# Mutating a minibinder against a Sandaracinus amylolyticus protein

The target is the bacterial spore germination immunoglobulin-like domain-containing protein from Sandaracinus amylolyticus.

Target sequence: MRGRTLLIAITCALTAAACGTTPTEMHAEGTQRVPAAKAEIDVEMEGTHRDVDVQVSDLPEPQSLGEDFSRYGVWMIPSGGAPQFVGFLRYQSDIEYGELETRAPLDPVEIVVTAERGEIGTEPSDVVVLRRRID

Starting binder sequence: MAEELEELAREDPALAEAVEFVAELLRRYGPRDPDRFFRELKEYLRELWRERRGASRPERRRIKRMIRFLLRAAREIREAQAQ

Co-folded model of the target and the binder:
Amino acid sequence: MRGRTLLIAITCALTAAACGTTPTEMHAEGTQRVPAAKAEIDVEMEGTHRDVDVQVSDLPEPQSLGEDFSRYGVWMIPSGGAPQFVGFLRYQSDIEYGELETRAPLDPVEIVVTAERGEIGTEPSDVVVLRRRID
Amino acid sequence: MAEELEELAREDPALAEAVEFVAELLRRYGPRDPDRFFRELKEYLRELWRERRGASRPERRRIKRMIRFLLRAAREIREAQAQ
């Protein structure tokens, strides 16, 4: 499959752009520990909470960041509050892609993705992949 | 596997392109070169990711459904190969 042909087909589909783009999409770049990583965090209001979809591409195997690391954890940190673990990315090493769908409170929080060792503790590891505040 | 993929495409016509892509990759590389299969799938996912950043909201939602389908397909195919 040629990239030109695929790009042309997708470009034609994009010409139907709609007005009414909403601020439901946020982006983050990887830290110096994981500079290639790119994230999109989609946020949707659901009355009493927000549905949050964290997607990270170009994400190396956790073991490449430290021998003991096995998974990528996702944390939410409220302003002035303690980190809350919300789940592990569903990571697929062959395509270097991870995803987690979760819920967030309506109050502002920071999303933090970290490389993690086996058992989750009360605080995120010091190996931060990316972070992004959602207001 | 193939029948499950076809049913998903009928339920969501927006997925037809993604289903066709996976079917072609399986035909070309599935039994002969599984490493190439996943490498090509990764490249397709990267392209979809880049195009989503500039897309309208309806097109971003369509691309997001395609990405979710491709991730599910990758998992199922890996599990089938590991049996």

All structures and changes in binding described here come from prediction, not experiment.

## In and around the binding face

What does E to K at position 51 do? The binder's E51, in helix 3, has no lasting contact with the target. Predicted affinity holds steady, and the starting design stays. The variant cannot be placed reliably, so any contacts made by the lysine are unknown.

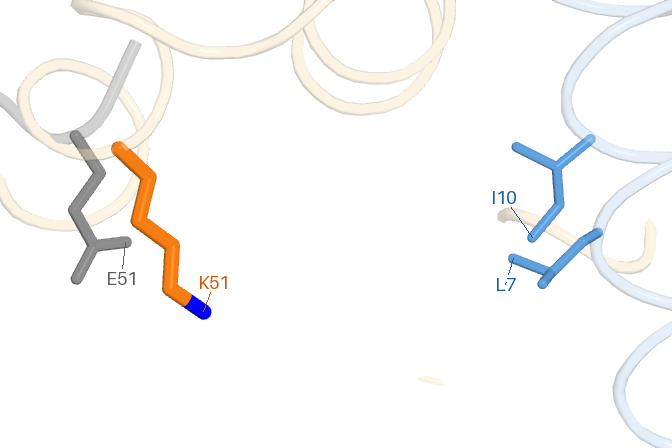
E to K at position 51 near the target's L7 and I10, with the old side chain in gray, the new one in orange and target residues in blue. Each close-up shows one of several predicted models, with close polar atoms joined by dashes; the text counts only contacts that most of the models share.

How does F to W at position 21 fare? This helix 2 residue makes no regular contact with the target. The mutation comes out level in the prediction and is not kept. The larger ring finds no partner either.

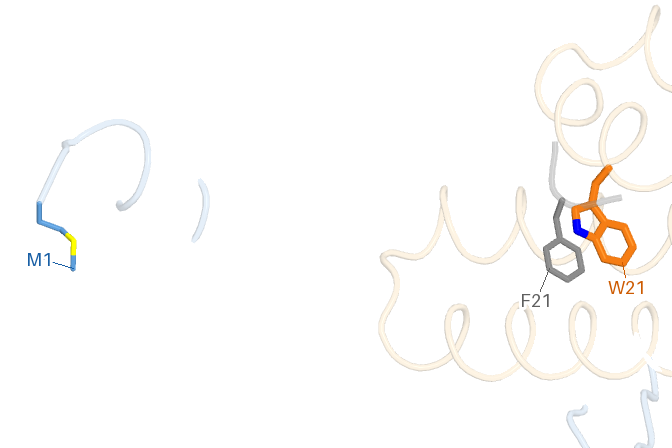
F to W at position 21, with the target's M1.

What happens with R to G at position 68? In helix 4, R68 forms salt bridges with the target's E99 and E101 and rests against the latter. In silico, the variant performs about as well as the start, which is retained. Its pose is uncertain, but the result suggests that these salt bridges are dispensable.

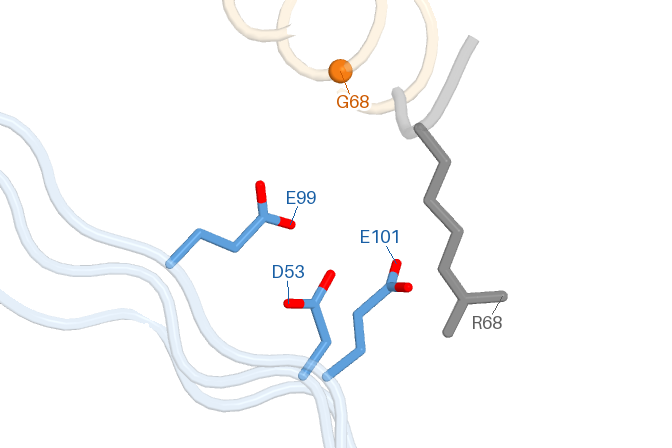
R to G at position 68, with the target's D53, E99 and E101.

What about F to L at position 21, again replacing a ring that has no target partner? Predicted affinity is essentially unchanged, and F21 stays. Leucine also remains out of contact, while the target's E99 trades its salt bridge with the binder's R68 for contact with the binder's L71. Side-chain size at 21 seems to matter little.

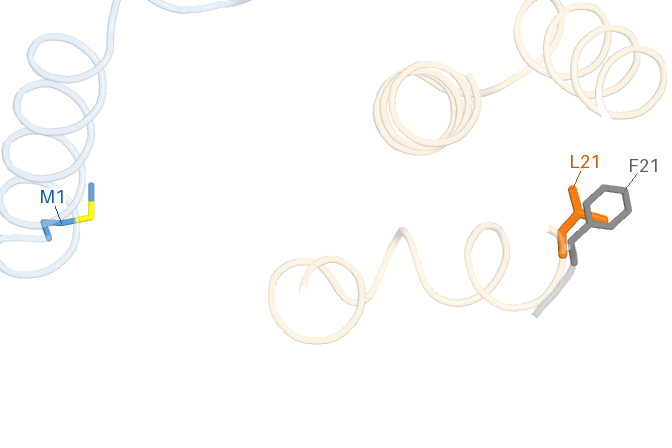
F to L at position 21, with the target's M1.

## Helices 3 and 4 and their connecting loop

What follows from combining K to N at position 42, L to V at 45, R to Y at 57 and R to H at 78? The binder's K42 and L45 lie against the target's I95, and K42 also pairs with the target's E96. In the loop, R57 hydrogen-bonds to the target's T22, while R78 forms a salt bridge with the target's D94.

This round comes out behind in the prediction and is dropped. No dependable pose emerges. Removing positive charges and trimming a hydrophobic side chain near the target's D94–E96 stretch could be costly, though no single mutation can be blamed.

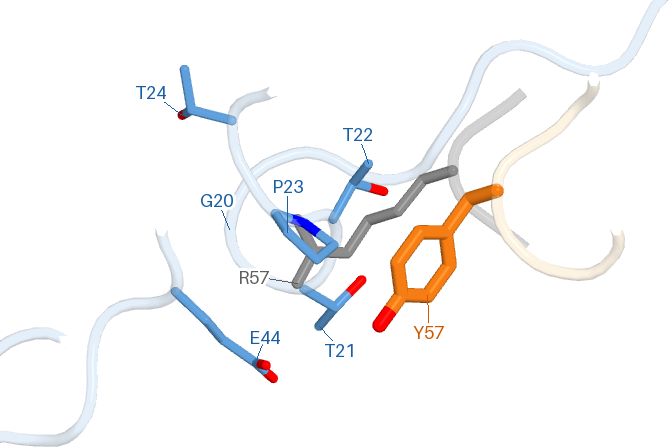
R to Y at position 57, with the target's G20 to T24 and E44.

Does E to M at position 47 change anything? The binder's E47, in helix 3, has no stable partner on the target. The variant scores level with the start in predicted binding and is set aside. Methionine adds no contact, and the binder's R78 no longer rests against the target's D94.

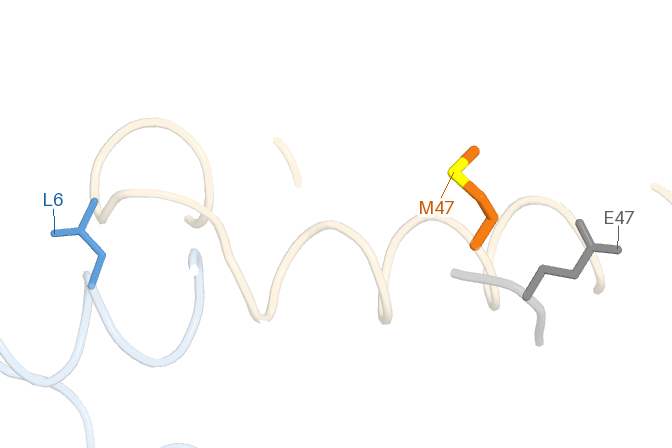
E to M at position 47, with the target's L6.

And E to V at position 47, replacing the same unengaged glutamate? Predicted affinity again stays put, as does E47. Valine makes no lasting contact, so hydrophobicity here probably has nothing to act on.

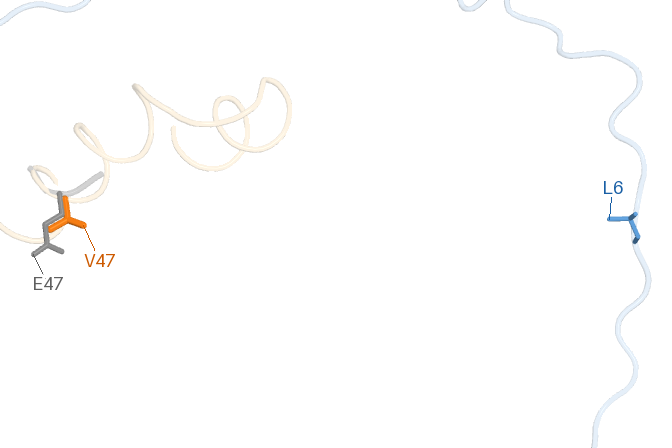
E to V at position 47, with the target's L6.

How does the binder respond to F to Y at position 21, R to N at 52, R to Q at 57 and I to Q at 67? F21 has no partner, R52 forms salt bridges with the target's E40 and D42, R57 touches the target's T22, and I67 sits against the target's Y97.

The combination underperforms in silico and is discarded. Its placement is unresolved. Lost charge pairing or a polar group beside Y97 might be responsible, but this round cannot separate them.

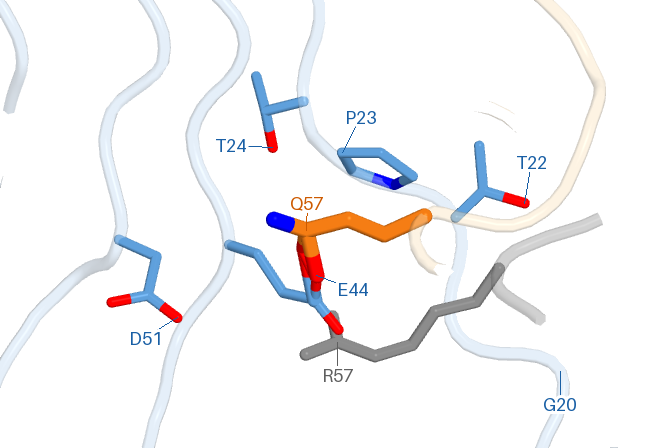
R to Q at position 57, with the target's G20, T22, P23, T24, E44 and D51.

What comes of A to V at position 74? This helix 4 alanine only grazes the target's Q92 and I95. The prediction is roughly a tie, and alanine stays. A little extra bulk appears tolerable, although the pose is too uncertain to show where it goes.

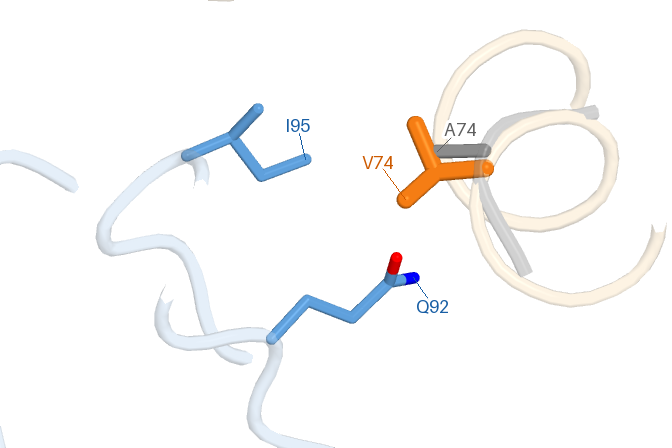
A to V at position 74, overlaid on the earlier design's pose, with the target's Q92 and I95.

What is the effect of A to E at position 55? The binder's A55 lies in the loop, without a regular target contact. Predicted affinity falls, and the mutation is rejected. There is no trustworthy pose, and contacts do not explain the loss. Added negative charge may be unwelcome near such an acidic target surface.

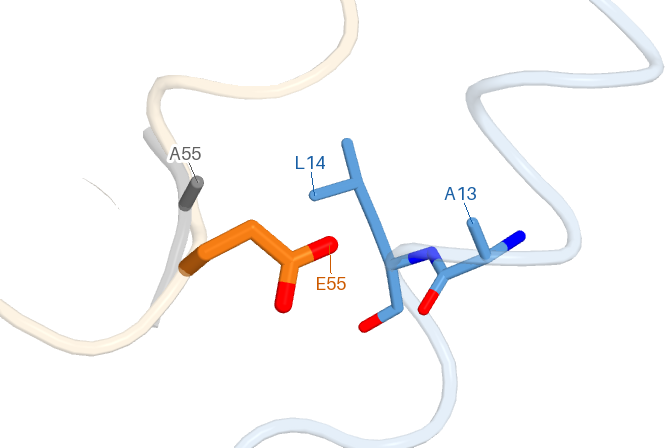
A to E at position 55, overlaid on the earlier design's pose, with the target's A13 and L14.

## Helix 3 and the target's strands and loop

What does W to F at position 49 bring? The binder's W49 spreads across the target's K38, A39, E40, Q55, S57 and Y97. Predicted affinity rises sharply, making this the best design so far.

Phenylalanine touches just S57 and Y97, and the binder shifts. Its L41 reaches the target's I95, its R53 pairs with the target's E29, and its R75 forms a hydrogen bond involving backbone with the target's Q92. Meanwhile the binder's I67 leaves Y97, and its K64 and R68 lose salt bridges to the target's D53 and E99, respectively. The smaller ring probably lets the helices settle into a better overall fit, even though it touches less itself.

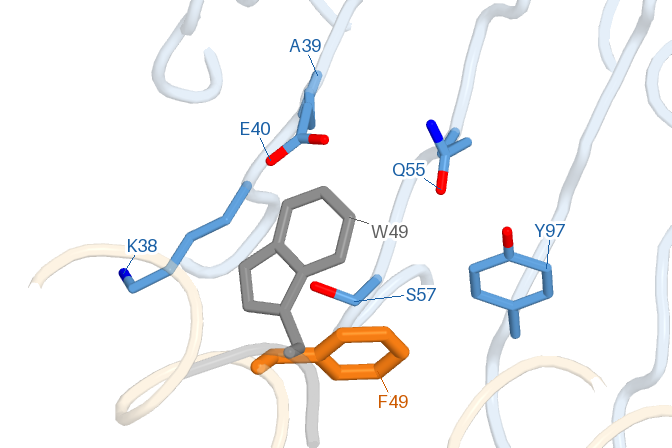
W to F at position 49, with the target's K38, A39, E40, Q55, S57 and Y97.

How does F to H at position 38 compare? The binder's F38 leans on the target's D94. The variant scores far below the best design so far in predicted binding, so F38 is retained.

Histidine still touches D94, and the shifted pose even adds contacts, including the binder's F49 with the target's E40 and its R52 with the target's D42. These changes do not account for the drop. A smaller, more polar ring may support this end of helix 3 less well.

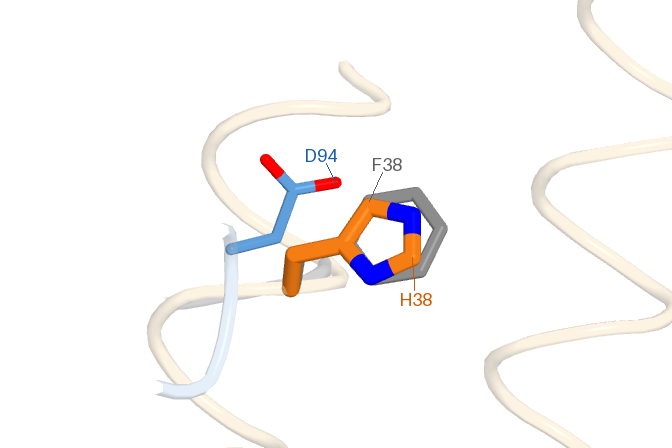
F to H at position 38 beside the target's D94, with the old binder overlaid on the new pose.

What happens with K to D at position 42, L to N at 45, L to V at 71 and A to T at 74? The binder's K42, L45 and A74 all touch the target's I95, and K42 pairs with the target's E96. L71 lies against the target's Y97 and has a backbone hydrogen bond with its Q92.

The variant comes out far behind in the prediction and is abandoned. It has no reliable pose. Aspartate could repel E96, and polar groups may suit I95 poorly, but the individual effects are unknown.

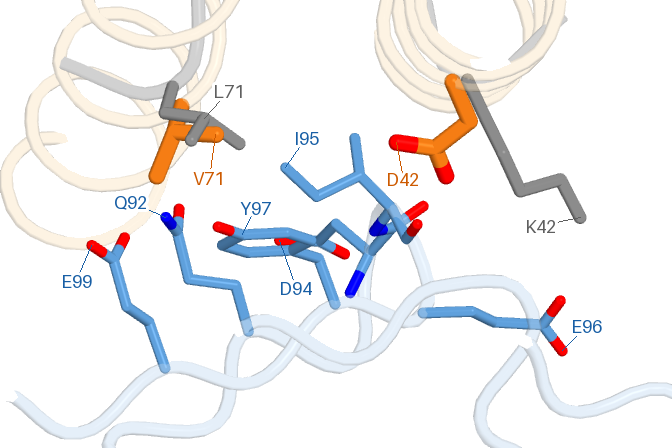
L to V at position 71 and K to D at position 42, overlaid on the earlier design's pose, with the target's Q92, D94 to Y97 and E99.

## Helix 4 and the region around the target's Q92

What does R to I at position 75 do? The binder's R75 is linked to the target's Q92 by a hydrogen bond involving backbone. The mutation outperforms the best design so far in silico and is carried forward alongside F49.

Isoleucine rests against Q92, and the pose moves again. The binder's F49 reaches the target's K38 and A39, and its L45 switches from the target's I95 to Y97. Its R52 loses a salt bridge to the target's E40, and its L71 loses the hydrogen bond to Q92. A compact nonpolar side chain may allow better seating than the long arginine does.

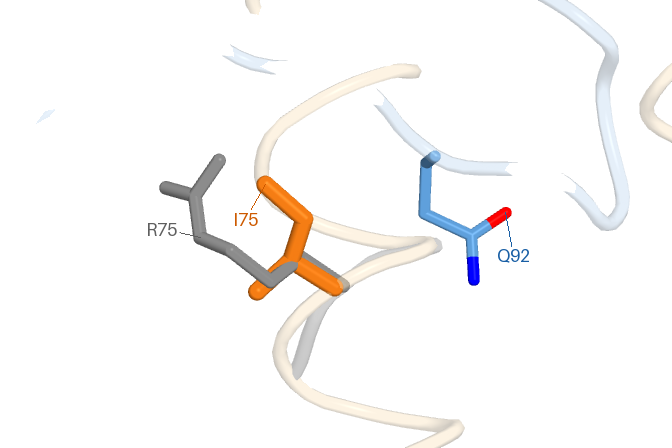
R to I at position 75 beside the target's Q92, with the old binder overlaid on the new pose.

What results from A to I at position 2, R to M at 52, R to G at 57 and L to Y at 71? A2, in helix 1, has no target partner. R52 touches the target's E40, pairs with its D42 and hydrogen-bonds to its Q55. R57 rests on the target's T22, and L71 on its Y97 and E99.

Predicted affinity rises, and all four mutations join the best design so far. I2 stays out of contact, M52 lies along the target's E40 and Q55, and G57 makes a backbone hydrogen bond with its E25. Y71 covers the target's R90, Q92, Y97 and E99. As the pose shifts, the binder's L45 regains the target's I95, its I75 leaves Q92, and its R53 comes close to the like-charged K38 of the target. The broad tyrosine ring is a plausible contributor, but none of these mutations is tested alone.

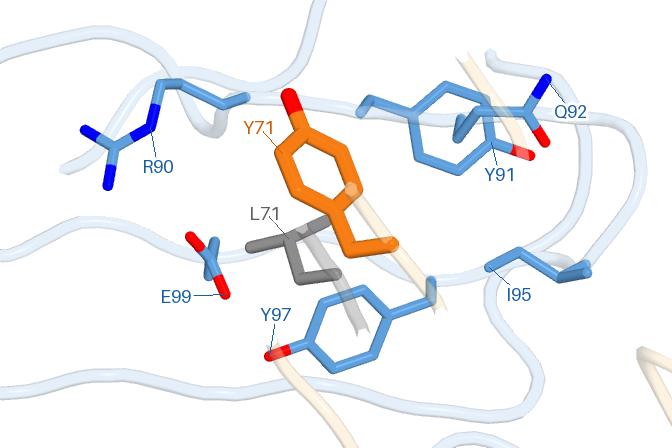
L to Y at position 71, with the target's R90, Y91, Q92, I95, Y97 and E99.

How does A to Y at position 74 fare? The alanine now nestles against the target's Q92 and I95. Predicted affinity falls, so A74 stays.

Tyrosine keeps both partners and adds a hydrogen bond to the target's D94, with further contacts appearing elsewhere. However, the binder's F38 loses D94, and its L41 and L45 lose I95. Since valine was tolerated in an earlier design, the likely problem is a ring large enough to crowd helix 3 away from this loop.

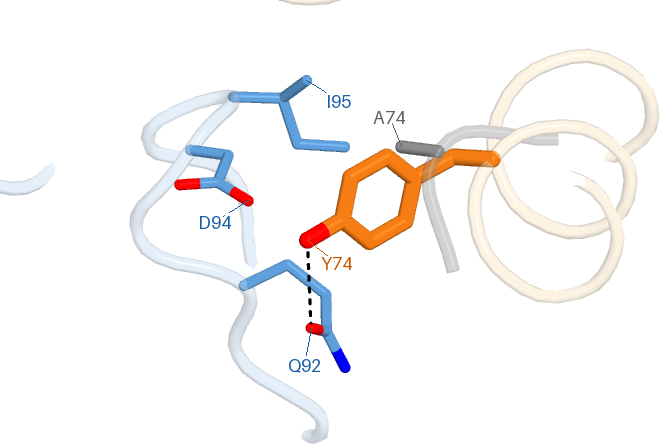
A to Y at position 74, with the target's Q92, D94 and I95.

## Beside the target's D58 and I95

What does R to H at position 46 change? The binder's R46 lies against the target's D58 and forms salt bridges with it and with E96. The two designs come out even in the prediction, and arginine is kept. Histidine still touches D58 and hydrogen-bonds to it and to the backbone of the target's I95, which may make up for the lost charge pairing.

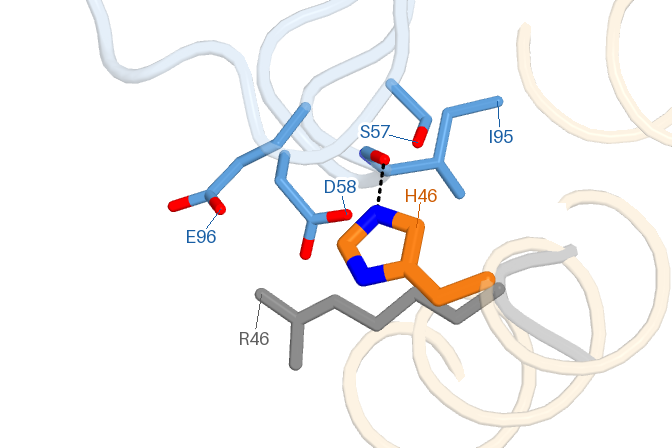
R to H at position 46, with the target's S57, D58, I95 and E96.

What about L to K at position 70? This helix 4 leucine only brushes the target's I95. The variant underperforms in silico and is not adopted. Lysine makes the same faint contact, so the interface offers no clear explanation. Leucine may help hold the binder's own helices together.

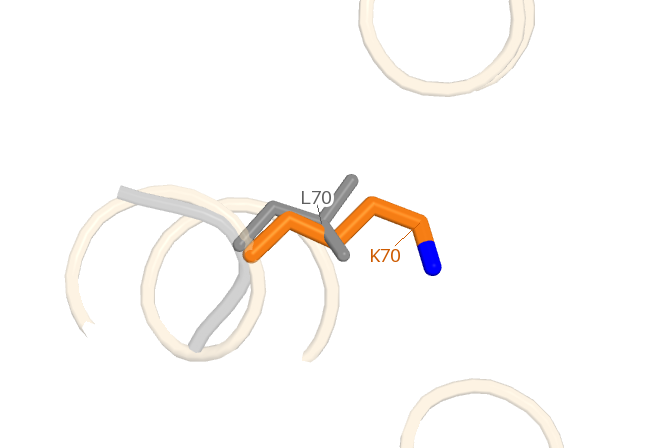
L to K at position 70, with no target residue near enough to be drawn.

## What this target wants from a binder

The best design overall carries A to I at position 2, W to F at 49, R to M at 52, R to G at 57, L to Y at 71 and R to I at 75. It comes out far ahead of the start in the prediction, with a confidently modelled interface.

Final binder sequence: MIEELEELAREDPALAEAVEFVAELLRRYGPRDPDRFFRELKEYLRELFREMRGASGPERRRIKRMIRFLYRAAIEIREAQAQ

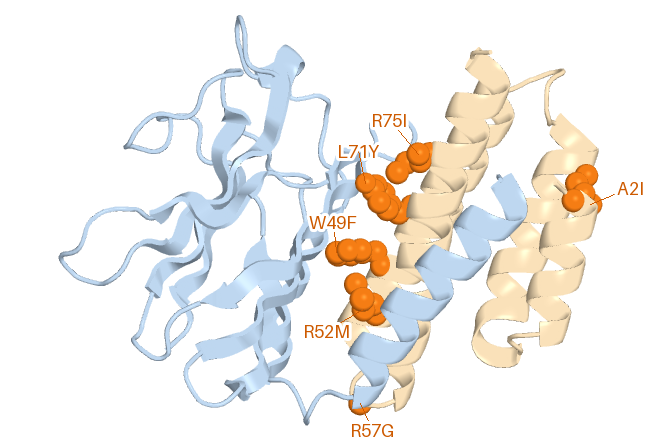
The whole final complex, with the target in pale blue, the binder in pale orange and side chains that differ from the start as orange spheres.

The predictions favor a nonpolar center on helices 3 and 4. The binder's L41, L45 and A74 gather around the target's I95, while L45, F49, I67 and Y71 meet its Y97. The clearest single preferences are phenylalanine over tryptophan at 49, phenylalanine over histidine at 38, and isoleucine over arginine at 75, although I75 ends without a direct contact. M52, G57 and Y71 are supported only as part of a group.

Around this center, the modelled interface matches basic side chains to target acids: R46 to D58 and E96, R53 to E29 and E40, R60 to E40 and D42, K64 to D42 and D53, R68 to D53 and E101, and R78 to D94. Not every pairing seems necessary, since histidine at 46 and glycine at 68 are tolerated.

The predictions argue against a large ring at 74, lysine at 70, glutamate at 55, and combinations that strip away both the positive charge at 42 and the leucine at 45. The mutations tried singly at 21, 47 and 51 make little difference. Throughout, a side chain's own contacts appear to matter less than how well it lets both helices sit on the target.